Substitutions in a nanobody modelled against an antibiotic biosynthesis monooxygenase

The target is an antibiotic biosynthesis monooxygenase from Actinomycetes bacterium, possibly a single domain of it: MFALVVRFELRPEAVDDFDSLTSRTLAGIRADEGGTLLYVAARIADAPCSRVFMEIYSDRDAFDTHEQSSHTRRFLAERETMIESYRVEFLEPIDGKFPTW

The starting binder is a 125-residue nanobody (VHH): QVQLVESGGGSVQAGGSLRLSCAASGTTLSINLYGWFRQAPGKEREGVAALAKANGTTYYADSVKGRFTVSLDNAKNTVYLQMNSLKPEDTALYYCAASLAWSRYALRPDEYDYWGQGTQVTVSA

Computed backbone of the complex, before any changes:
């Protein structure tokens, strides 16, 4: 498995636009990405301009496929004006329970 | 915990090409941004090019756009700077840098956590 977490710090005026872009991206992920095992966008308590994405892929090729998709390329292009910074942590899963649906 | 080692510098005539390499070692999975910087004698260090590791997006100073290309070989943890159509003004000590976070200010030196020792590039008229 190939896994990562991303923490975004958003420009305050761009929070709604970022959430909208995220929803449109997730629609493509649900439709097209069989190798994406988990993709969750989350708010952080008491940090209204921050977001965390939790992502798990079956392998590196599945991650590369996600990165090359049209919905992901659009997300990567459009988000640049919406964020101040982000930090990616690449993860090595030790154990877990995955959704069955 | 990240070490950066540059190589590939040297002397070349104007119009020539060089390719710089920067080998990263240590906790390289934490790197989110690579940068190339340069410093000519008597001048401040300036951003030349940068690459976001997660998606491969690149950034360039206006003075090098169309002439320089930054790229990453992720399997080797090596970032490259291909420098074409070199000019005497490109003469400088070139540094590789890495950051643990991506920033919208990718060409600013104060956004970078780790630095190499530098490799000299000299372009003669």
């Amino acid at each position: 498995m190939f896994a990562l977490v991303v923490r975004f710090e958003l420009r305050p005026e761009a929070v709604d636009d970022f959430d909208s872009l995220t929803s449109r991206t997730l629609a493509g992920i649900r439709a097209d990405e069989g190798g994406t095992l988990l993709y969750v966008a989350a708010r952080i308590a008491d940090a209204p301009c921050s977001r965390v994405f939790m992502e798990i892929y079956s392998d590196r090729d599945a991650f590369d496929t996600h990165e090359q998709s049209s919905h992901t390329r659009r997300f990567l292009a459009e988000r640049e004006t919406m964020i101040e910074s982000y930090r990616v942590e690449f993860l090595e899963p030790i154990d877990g329970k995955f959704p069955t649906w | 915990q990240v070490q950066l080692v540059e190589s590939g510098g040297g002397s070349v005539q104007a119009g020539g090409s060089l390719r710089l390499s920067c080998a990263a070692s240590g906790t390289t999975l934490s790197i989110n941004l690579y940068g190339w910087f340069r410093q000519a004698p008597g001048k401040e260090r300036e951003g030349v090019a940068a690459l976001a590791k997660a998606n491969g997006t690149t950034y360039y100073a206006d003075s090098v756009k169309g002439r320089f290309t930054v790229s990453l070989d992720n399997a080797k943890n090596t970032v490259y700077l291909q420098m074409n159509s070199l000019k005497p003004e490109d003469t400088a000590l070139y540094y590789c840098a890495a950051s643990l976070a991506w920033s919208r200010y990718a060409l600013r030196p104060d956004e970078y956590d780790y630095w190499g020792q530098g490799t000299q590039v000299t372009v003669s008229a």

The site comprises target residues Leu76, Ala77, Arg79 and Glu80 in helix, Arg11 and Ile83 in loops, and a strand running through Glu84, Ser85, Tyr86, Arg87, Val88, Glu89 and Phe90. Numbering is sequential along each chain and follows no antibody scheme. Every structure and every effect on binding described here is computed rather than measured. All substitutions are in the binder, and each mutant is compared with the parent, the best design up to that point. The first parent is the starting nanobody, which has no reliably modelled position on the target.

With p.Arg104Lys, in CDR3, predicted affinity falls. The positive charge is kept, but an amine replaces the broad guanidinium group. Neither design can be placed on the target with confidence, so contacts cannot explain the difference. Arg104 stays.

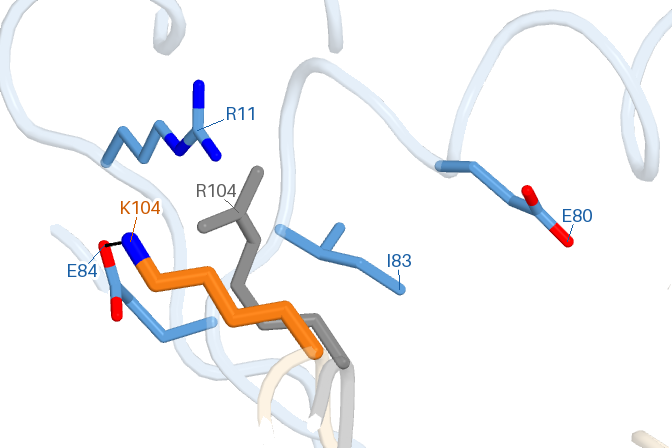
Close-up of p.Arg104Lys with target Arg11, Glu80, Ile83 and Glu84, showing the old side chain in gray, the new one in orange and target residues in blue. In every panel, a dashed line is a polar contact in that particular model; the discussion ignores those that don't recur across predictions.

The CDR2 substitution p.Thr57Asn is predicted to be beneficial. The nanobody now adopts a defined pose, in which Asn57 hydrogen-bonds to target Glu80. The asparagine amide reaches further than the threonine hydroxyl and is a good donor to a carboxylate, which may help anchor the loop. This mutant becomes the parent.

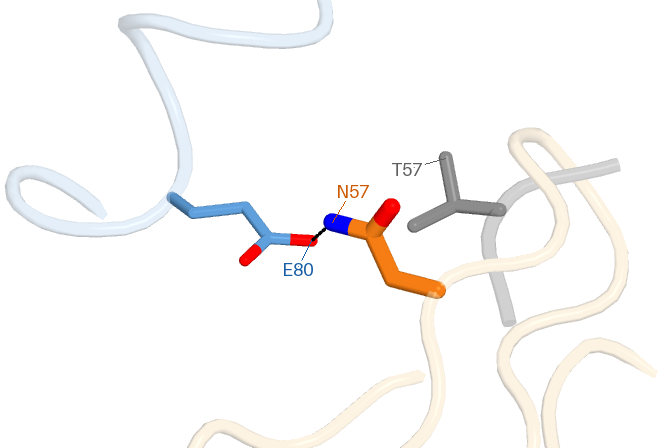
Close-up of p.Thr57Asn with target Glu80.

The mutant p.Asn32His + p.Tyr59Trp + p.Ser103Gly + p.Tyr105Gln scores far below the parent. In the parent, Tyr59 of CDR2 hydrogen-bonds to target Glu80, Asn32 of CDR1 grazes target Tyr86, Arg87 and Val88, and Ser103 and Tyr105 of CDR3 lie lightly against target Glu84. The mutant has no dependable pose. Removing the Tyr59 hydroxyl is a plausible cause, but the four changes cannot be separated, and none is kept.

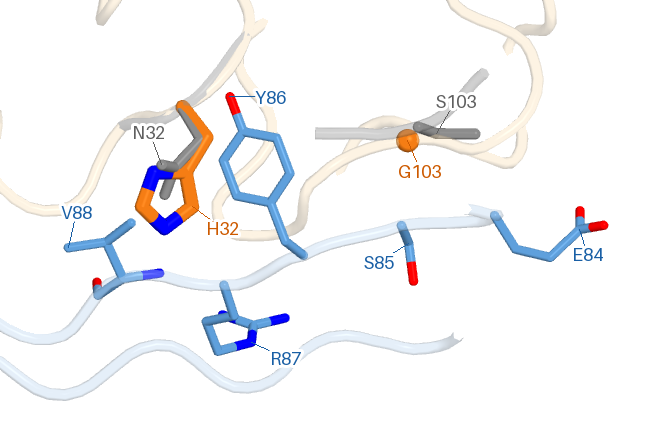
Close-up of p.Asn32His and p.Ser103Gly, laid onto the parent's pose, with target Glu84 through Val88.

Computed binding goes down sharply with p.Asn32Asp + p.Tyr59Asp + p.Leu100Tyr + p.Ser103His, and the pose is again lost. Asp59 would put a negative charge where tyrosine hydrogen-bonded to target Glu80. Larger rings also replace Leu100 of CDR3, which brushes target Arg87, and Ser103, which brushes target Glu84 and Ser85. Repulsion and crowding could both contribute, and the parent is retained.

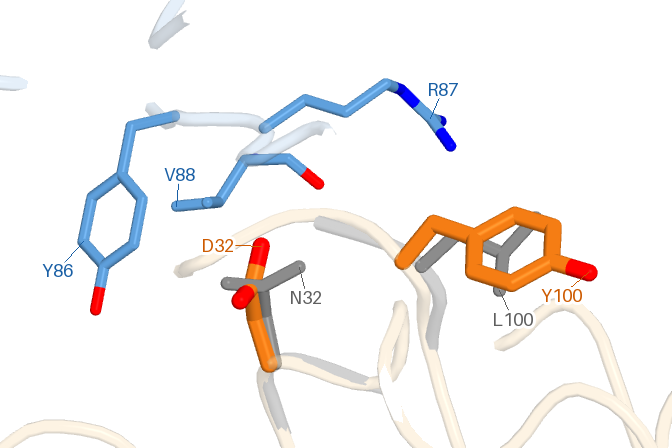
Close-up of p.Asn32Asp and p.Leu100Tyr, laid onto the parent's pose, with target Tyr86, Arg87 and Val88.

The combination p.Asn55Ser + p.Leu100Glu + p.Ala101Ile + p.Trp102Gly is predicted to be deleterious. In the parent, Asn55, Leu100 and Ala101 make only faint contacts, whereas Trp102 of CDR3 rests against target Glu80, Ile83, Ser85 and Tyr86 and shares a backbone hydrogen bond with Tyr86. Glycine removes the entire indole, a likely cost, although not one isolated here. The mutant has no trustworthy placement and is discarded.

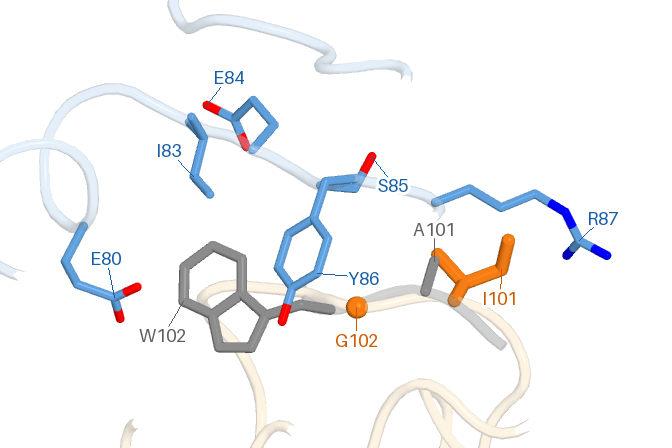
Close-up of p.Trp102Gly and p.Ala101Ile with target Glu80 and Ile83 through Arg87.

On its own, p.Leu100Glu causes a large fall in predicted affinity. Leu100 only skims target Arg87, and although glutamate might seem a natural partner for arginine, the mutant does not settle on the target. That faint contact hardly explains so large an effect. Leucine may help support the CDR3 conformation, and it stays.

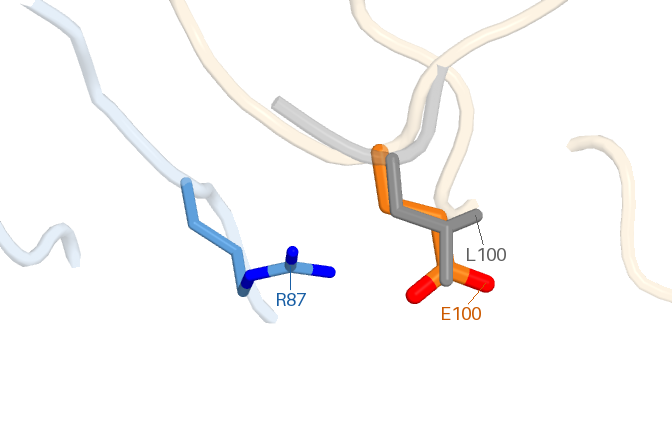
Close-up of p.Leu100Glu, laid onto the parent's pose, with target Arg87.

The substitution p.Tyr105Arg is predicted to be neutral. Tyr105 makes marginal contact with target Glu84, and arginine, despite its complementary charge, finds no lasting partner. This side chain appears to contribute little to the interface, and the parent is unchanged.

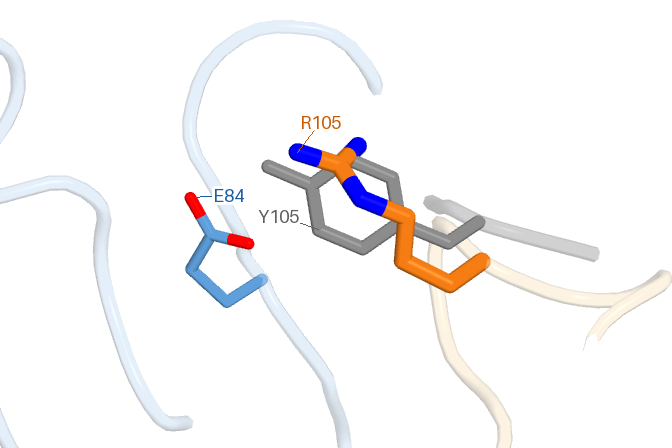
Close-up of p.Tyr105Arg with target Glu84.

With p.Arg104Phe, the nanobody scores far below the parent. Arg104 lies against target Glu84 and forms a backbone hydrogen bond with it, although it also sits near the like charge of target Arg11. Phenylalanine would remove that repulsion, yet no credible pose remains. Since lysine also scored below arginine in the starting design, the guanidinium group or its reach may matter beyond charge alone. Arg104 is retained.

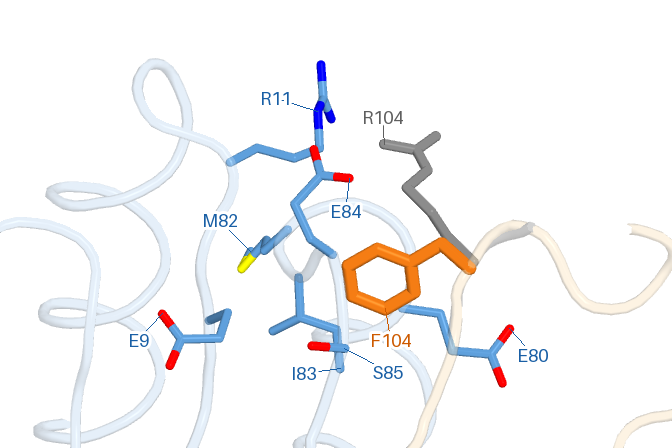
Close-up of p.Arg104Phe, laid onto the parent's pose, with target residues including Arg11, Ile83, Glu84 and Ser85.

Taken alone, p.Ser103His is predicted to be strongly deleterious. Ser103 sits lightly against target Glu84 and Ser85, and with histidine the placement becomes uncertain. Its neighbours on both sides form backbone hydrogen bonds to the target strand, so a bulky ring may disturb a closely fitted segment. Serine stays, and this change could have sufficed to spoil the earlier combination containing it.

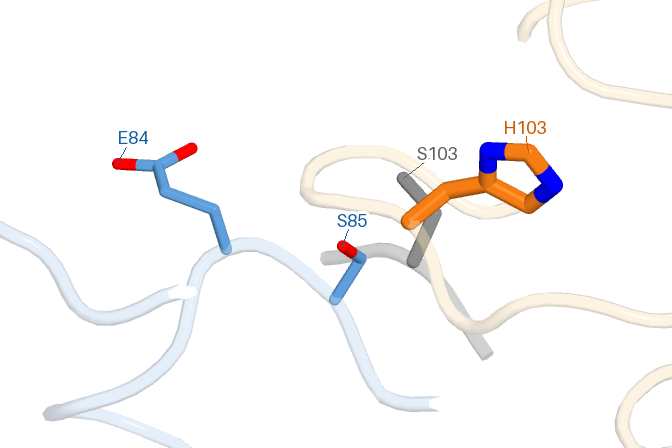
Close-up of p.Ser103His, laid onto the parent's pose, with target Glu84 and Ser85.

Predicted affinity rises with p.Ala101Ile. Ala101 of CDR3 grazes target Tyr86 and Arg87, and isoleucine extends this light contact to Ser85. The larger, β-branched side chain may cover the strand better and favor an extended backbone next to Trp102. Its benefit was hidden in the earlier combination, and it now enters the parent.

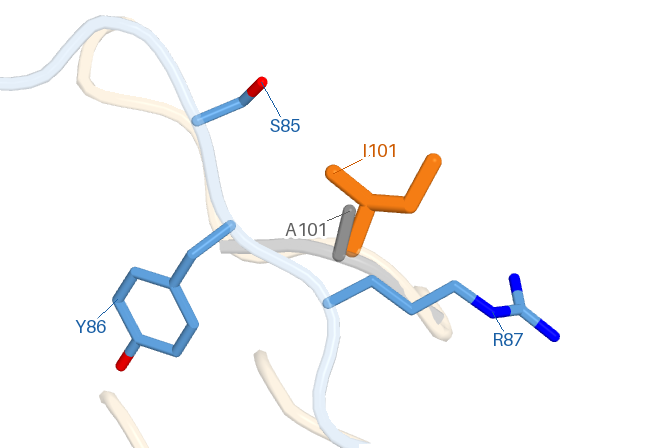
Close-up of p.Ala101Ile with target Ser85, Tyr86 and Arg87.

Computed binding is essentially unchanged by p.Asn55Ser. Both residues make the same slight contact from CDR2 with target Leu76 and Glu80, suggesting that either small polar side chain suits this spot beside the helix. The parent keeps Asn55.

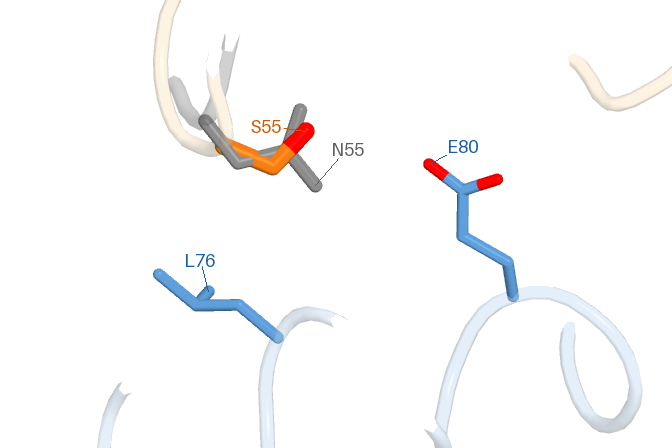
Close-up of p.Asn55Ser with target Leu76 and Glu80.

For p.Leu29Pro + p.Leu100Ile + p.Ser103Gly + p.Tyr105His, predicted affinity falls steeply. In the parent, Leu29 of CDR1 leans on target Phe90 and Leu100 now rests against target Arg87, while Ser103 and Tyr105 have weak contacts around target Glu84. The mutant cannot be positioned reliably. Proline and glycine could each alter loop conformation, but no single cause is established, and all four changes are dropped.

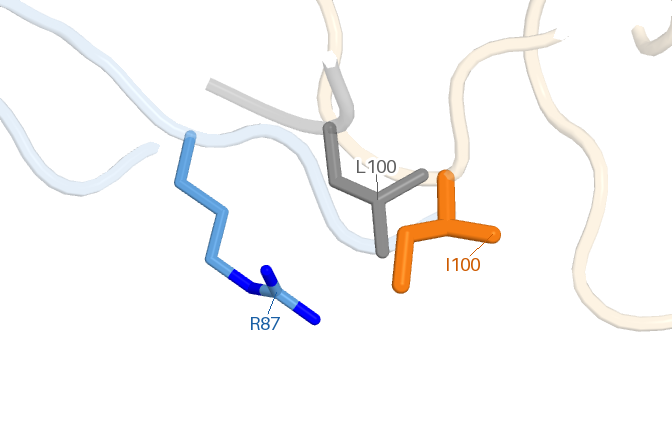
Close-up of p.Leu100Ile with target Arg87.

The mutant p.Asn32Ala scores above the parent. Asn32 brushes target Tyr86, Arg87 and Val88, whereas alanine only just reaches Tyr86. Elsewhere, binder Arg104 gains a salt bridge with target Glu84. Removing a polar amide from beside the largely nonpolar Tyr86 and Val88 side chains may let the nanobody seat more favorably. Ala32 is carried forward.

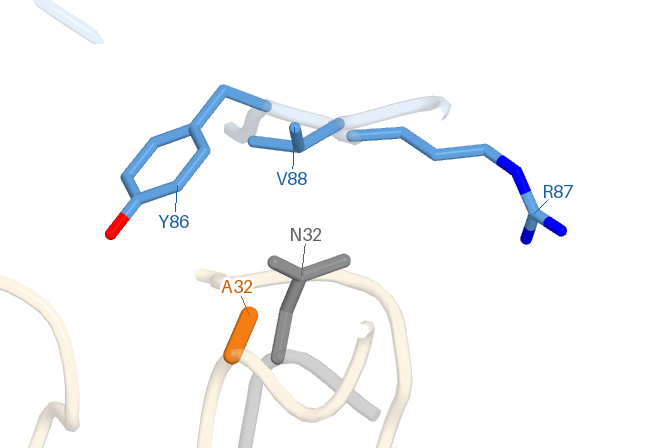
Close-up of p.Asn32Ala with target Tyr86, Arg87 and Val88.

Computed binding goes down with p.Ser30Arg, in CDR1. Serine lightly contacts target Val88 and Phe90. Arginine forms a salt bridge with target Glu89 and lies against Phe90, but also approaches the positive charge of target Arg87. Binder Asn55 gains a hydrogen bond to target Glu80, while Leu100 loses its packing against Arg87. The repulsion and lost packing may outweigh the gains in this parent, which keeps Ser30.

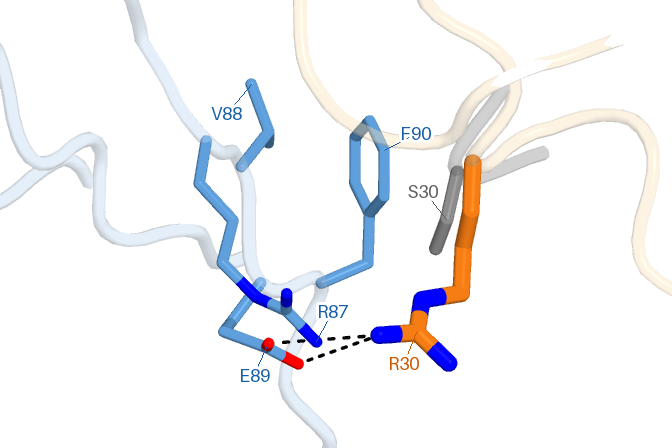
Close-up of p.Ser30Arg with target Arg87, Val88, Glu89 and Phe90.

The charge reversal p.Glu111Lys scores level with the parent. Neither side chain at this CDR3 position makes persistent contact with the target, which probably accounts for the indifference. Glu111 remains.

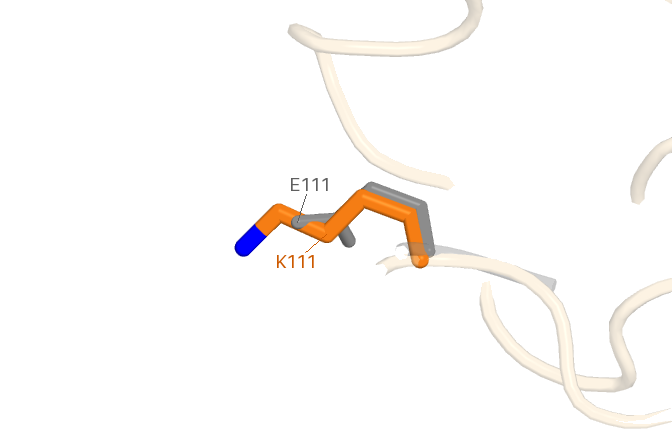
Close-up of p.Glu111Lys, with no target residue near enough to be drawn.

The substitution p.Leu29Tyr is predicted to be deleterious. Tyrosine preserves the contact with target Phe90 and adds packing and a hydrogen bond with target Arg60, but the salt bridge between binder Arg104 and target Glu84 disappears. Reaching Arg60 may shift the nanobody at the expense of its fit elsewhere. The parent keeps Leu29.

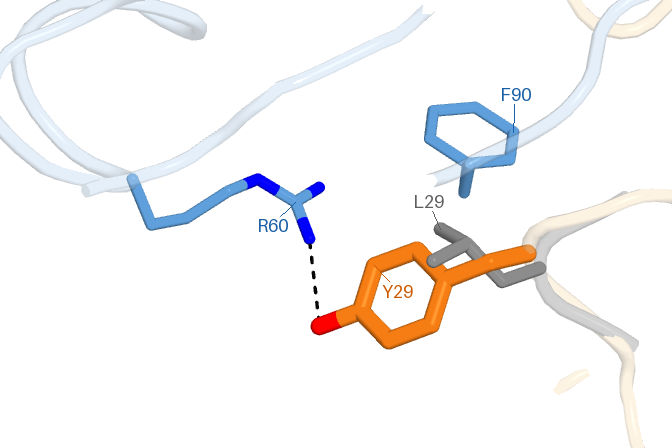
Close-up of p.Leu29Tyr with target Arg60 and Phe90.

With p.Leu29Met, predicted affinity holds steady. Methionine lies against target Phe90, as leucine does, and also reaches target Phe2. A flexible hydrophobic chain seems to suit this aromatic patch, but the extra contact brings no clear advantage and the change is not adopted.

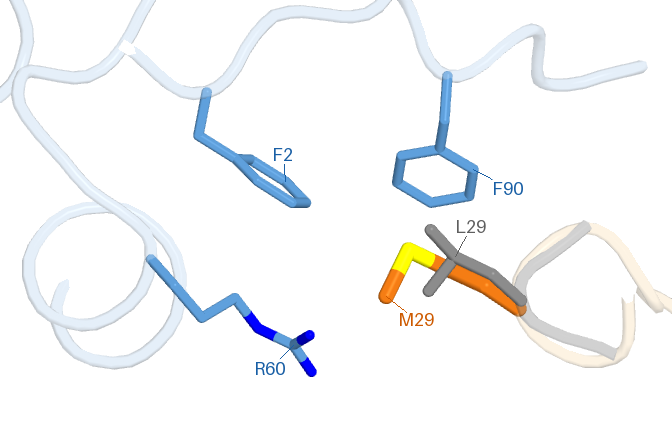
Close-up of p.Leu29Met with target Phe2, Arg60 and Phe90.

Computed binding goes up with p.Leu29Tyr + p.Ser30Arg + p.Ala32Leu + p.Asn55Ser. Leu32 nestles against target Tyr86 and Val88, where alanine only grazed Tyr86. Tyr29 rests on target Phe90 without engaging Arg60, and Arg30 lightly contacts target Glu89 and Phe90 without its earlier clash of charge with Arg87. Ser55 keeps the packing against target Leu76 that Asn55 makes in this parent, and exchanges a hydrogen bond to the Leu76 backbone for one to target Glu80. The gain comes despite the loss of Tyr59 packing on Glu80, Leu100 packing on Arg87 and the Arg104 salt bridge with Glu84. Individually, Tyr29 and Arg30 were predicted to be deleterious and Ser55 neutral, which makes Leu32 an attractive explanation. However, it is never tested alone, and the substitutions may depend on one another. All four are kept.

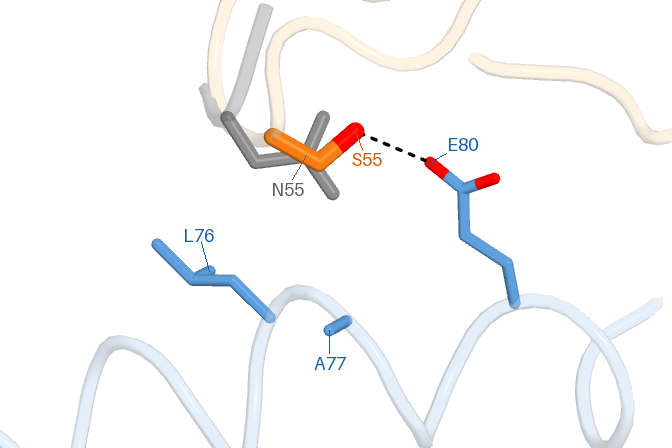
Close-up of p.Asn55Ser with target Leu76, Ala77 and Glu80.

This mutant is the best design overall, scoring far above the start in predicted binding, with an interface modelled at moderate confidence. It carries p.Leu29Tyr + p.Ser30Arg + p.Ala32Leu + p.Asn55Ser + p.Thr57Asn + p.Ala101Ile.

Its sequence is: QVQLVESGGGSVQAGGSLRLSCAASGTTYRILLYGWFRQAPGKEREGVAALAKASGNTYYADSVKGRFTVSLDNAKNTVYLQMNSLKPEDTALYYCAASLIWSRYALRPDEYDYWGQGTQVTVSA

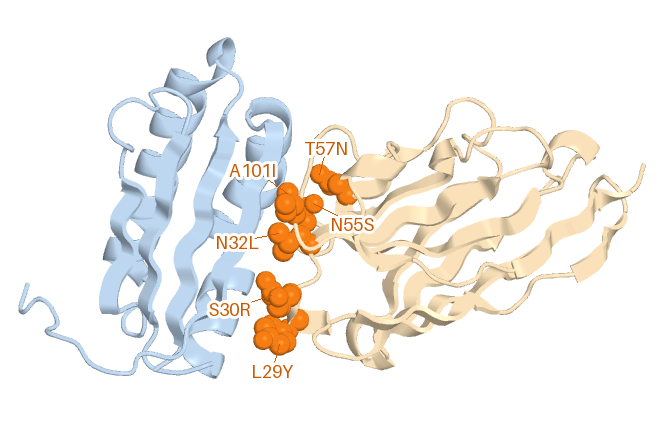
The whole final complex, with the target in pale blue, the binder in pale orange and the side chains that differ from the start as orange spheres.

The predictions favor a binder that follows the target strand with CDR3 and CDR1 while CDR2 holds the helix. In CDR3, Trp102 supplies a broad aromatic surface against target Glu80, Ile83, Ser85 and Tyr86, and the backbones of Trp102 and Arg104 hydrogen-bond to target Tyr86 and Glu84, respectively. The preferred residues around them are leucine at 100, isoleucine at 101 against target Arg87, a small serine at 103 and arginine at 104. In CDR2, target Glu80 is best met by neutral hydrogen-bond donors, here Ser55, Asn57 and Tyr59, with a single substitution supporting Asn57 directly. In CDR1, the models favor a nonpolar residue at 32 facing target Tyr86 and Val88, and a hydrophobic or aromatic one at 29 against target Phe90.

The predictions argue against glutamate at binder position 100, histidine at 103, and lysine or phenylalanine at 104. Replacing Tyr59 or Trp102 also looks risky, although that evidence comes only from combined substitutions. Positive charge at 105 or 111 offers no computed benefit. Tyr29 and Arg30 are favored only within the final combination, and their behavior alone shows that a new hydrogen bond or salt bridge need not raise predicted affinity when contacts elsewhere are lost.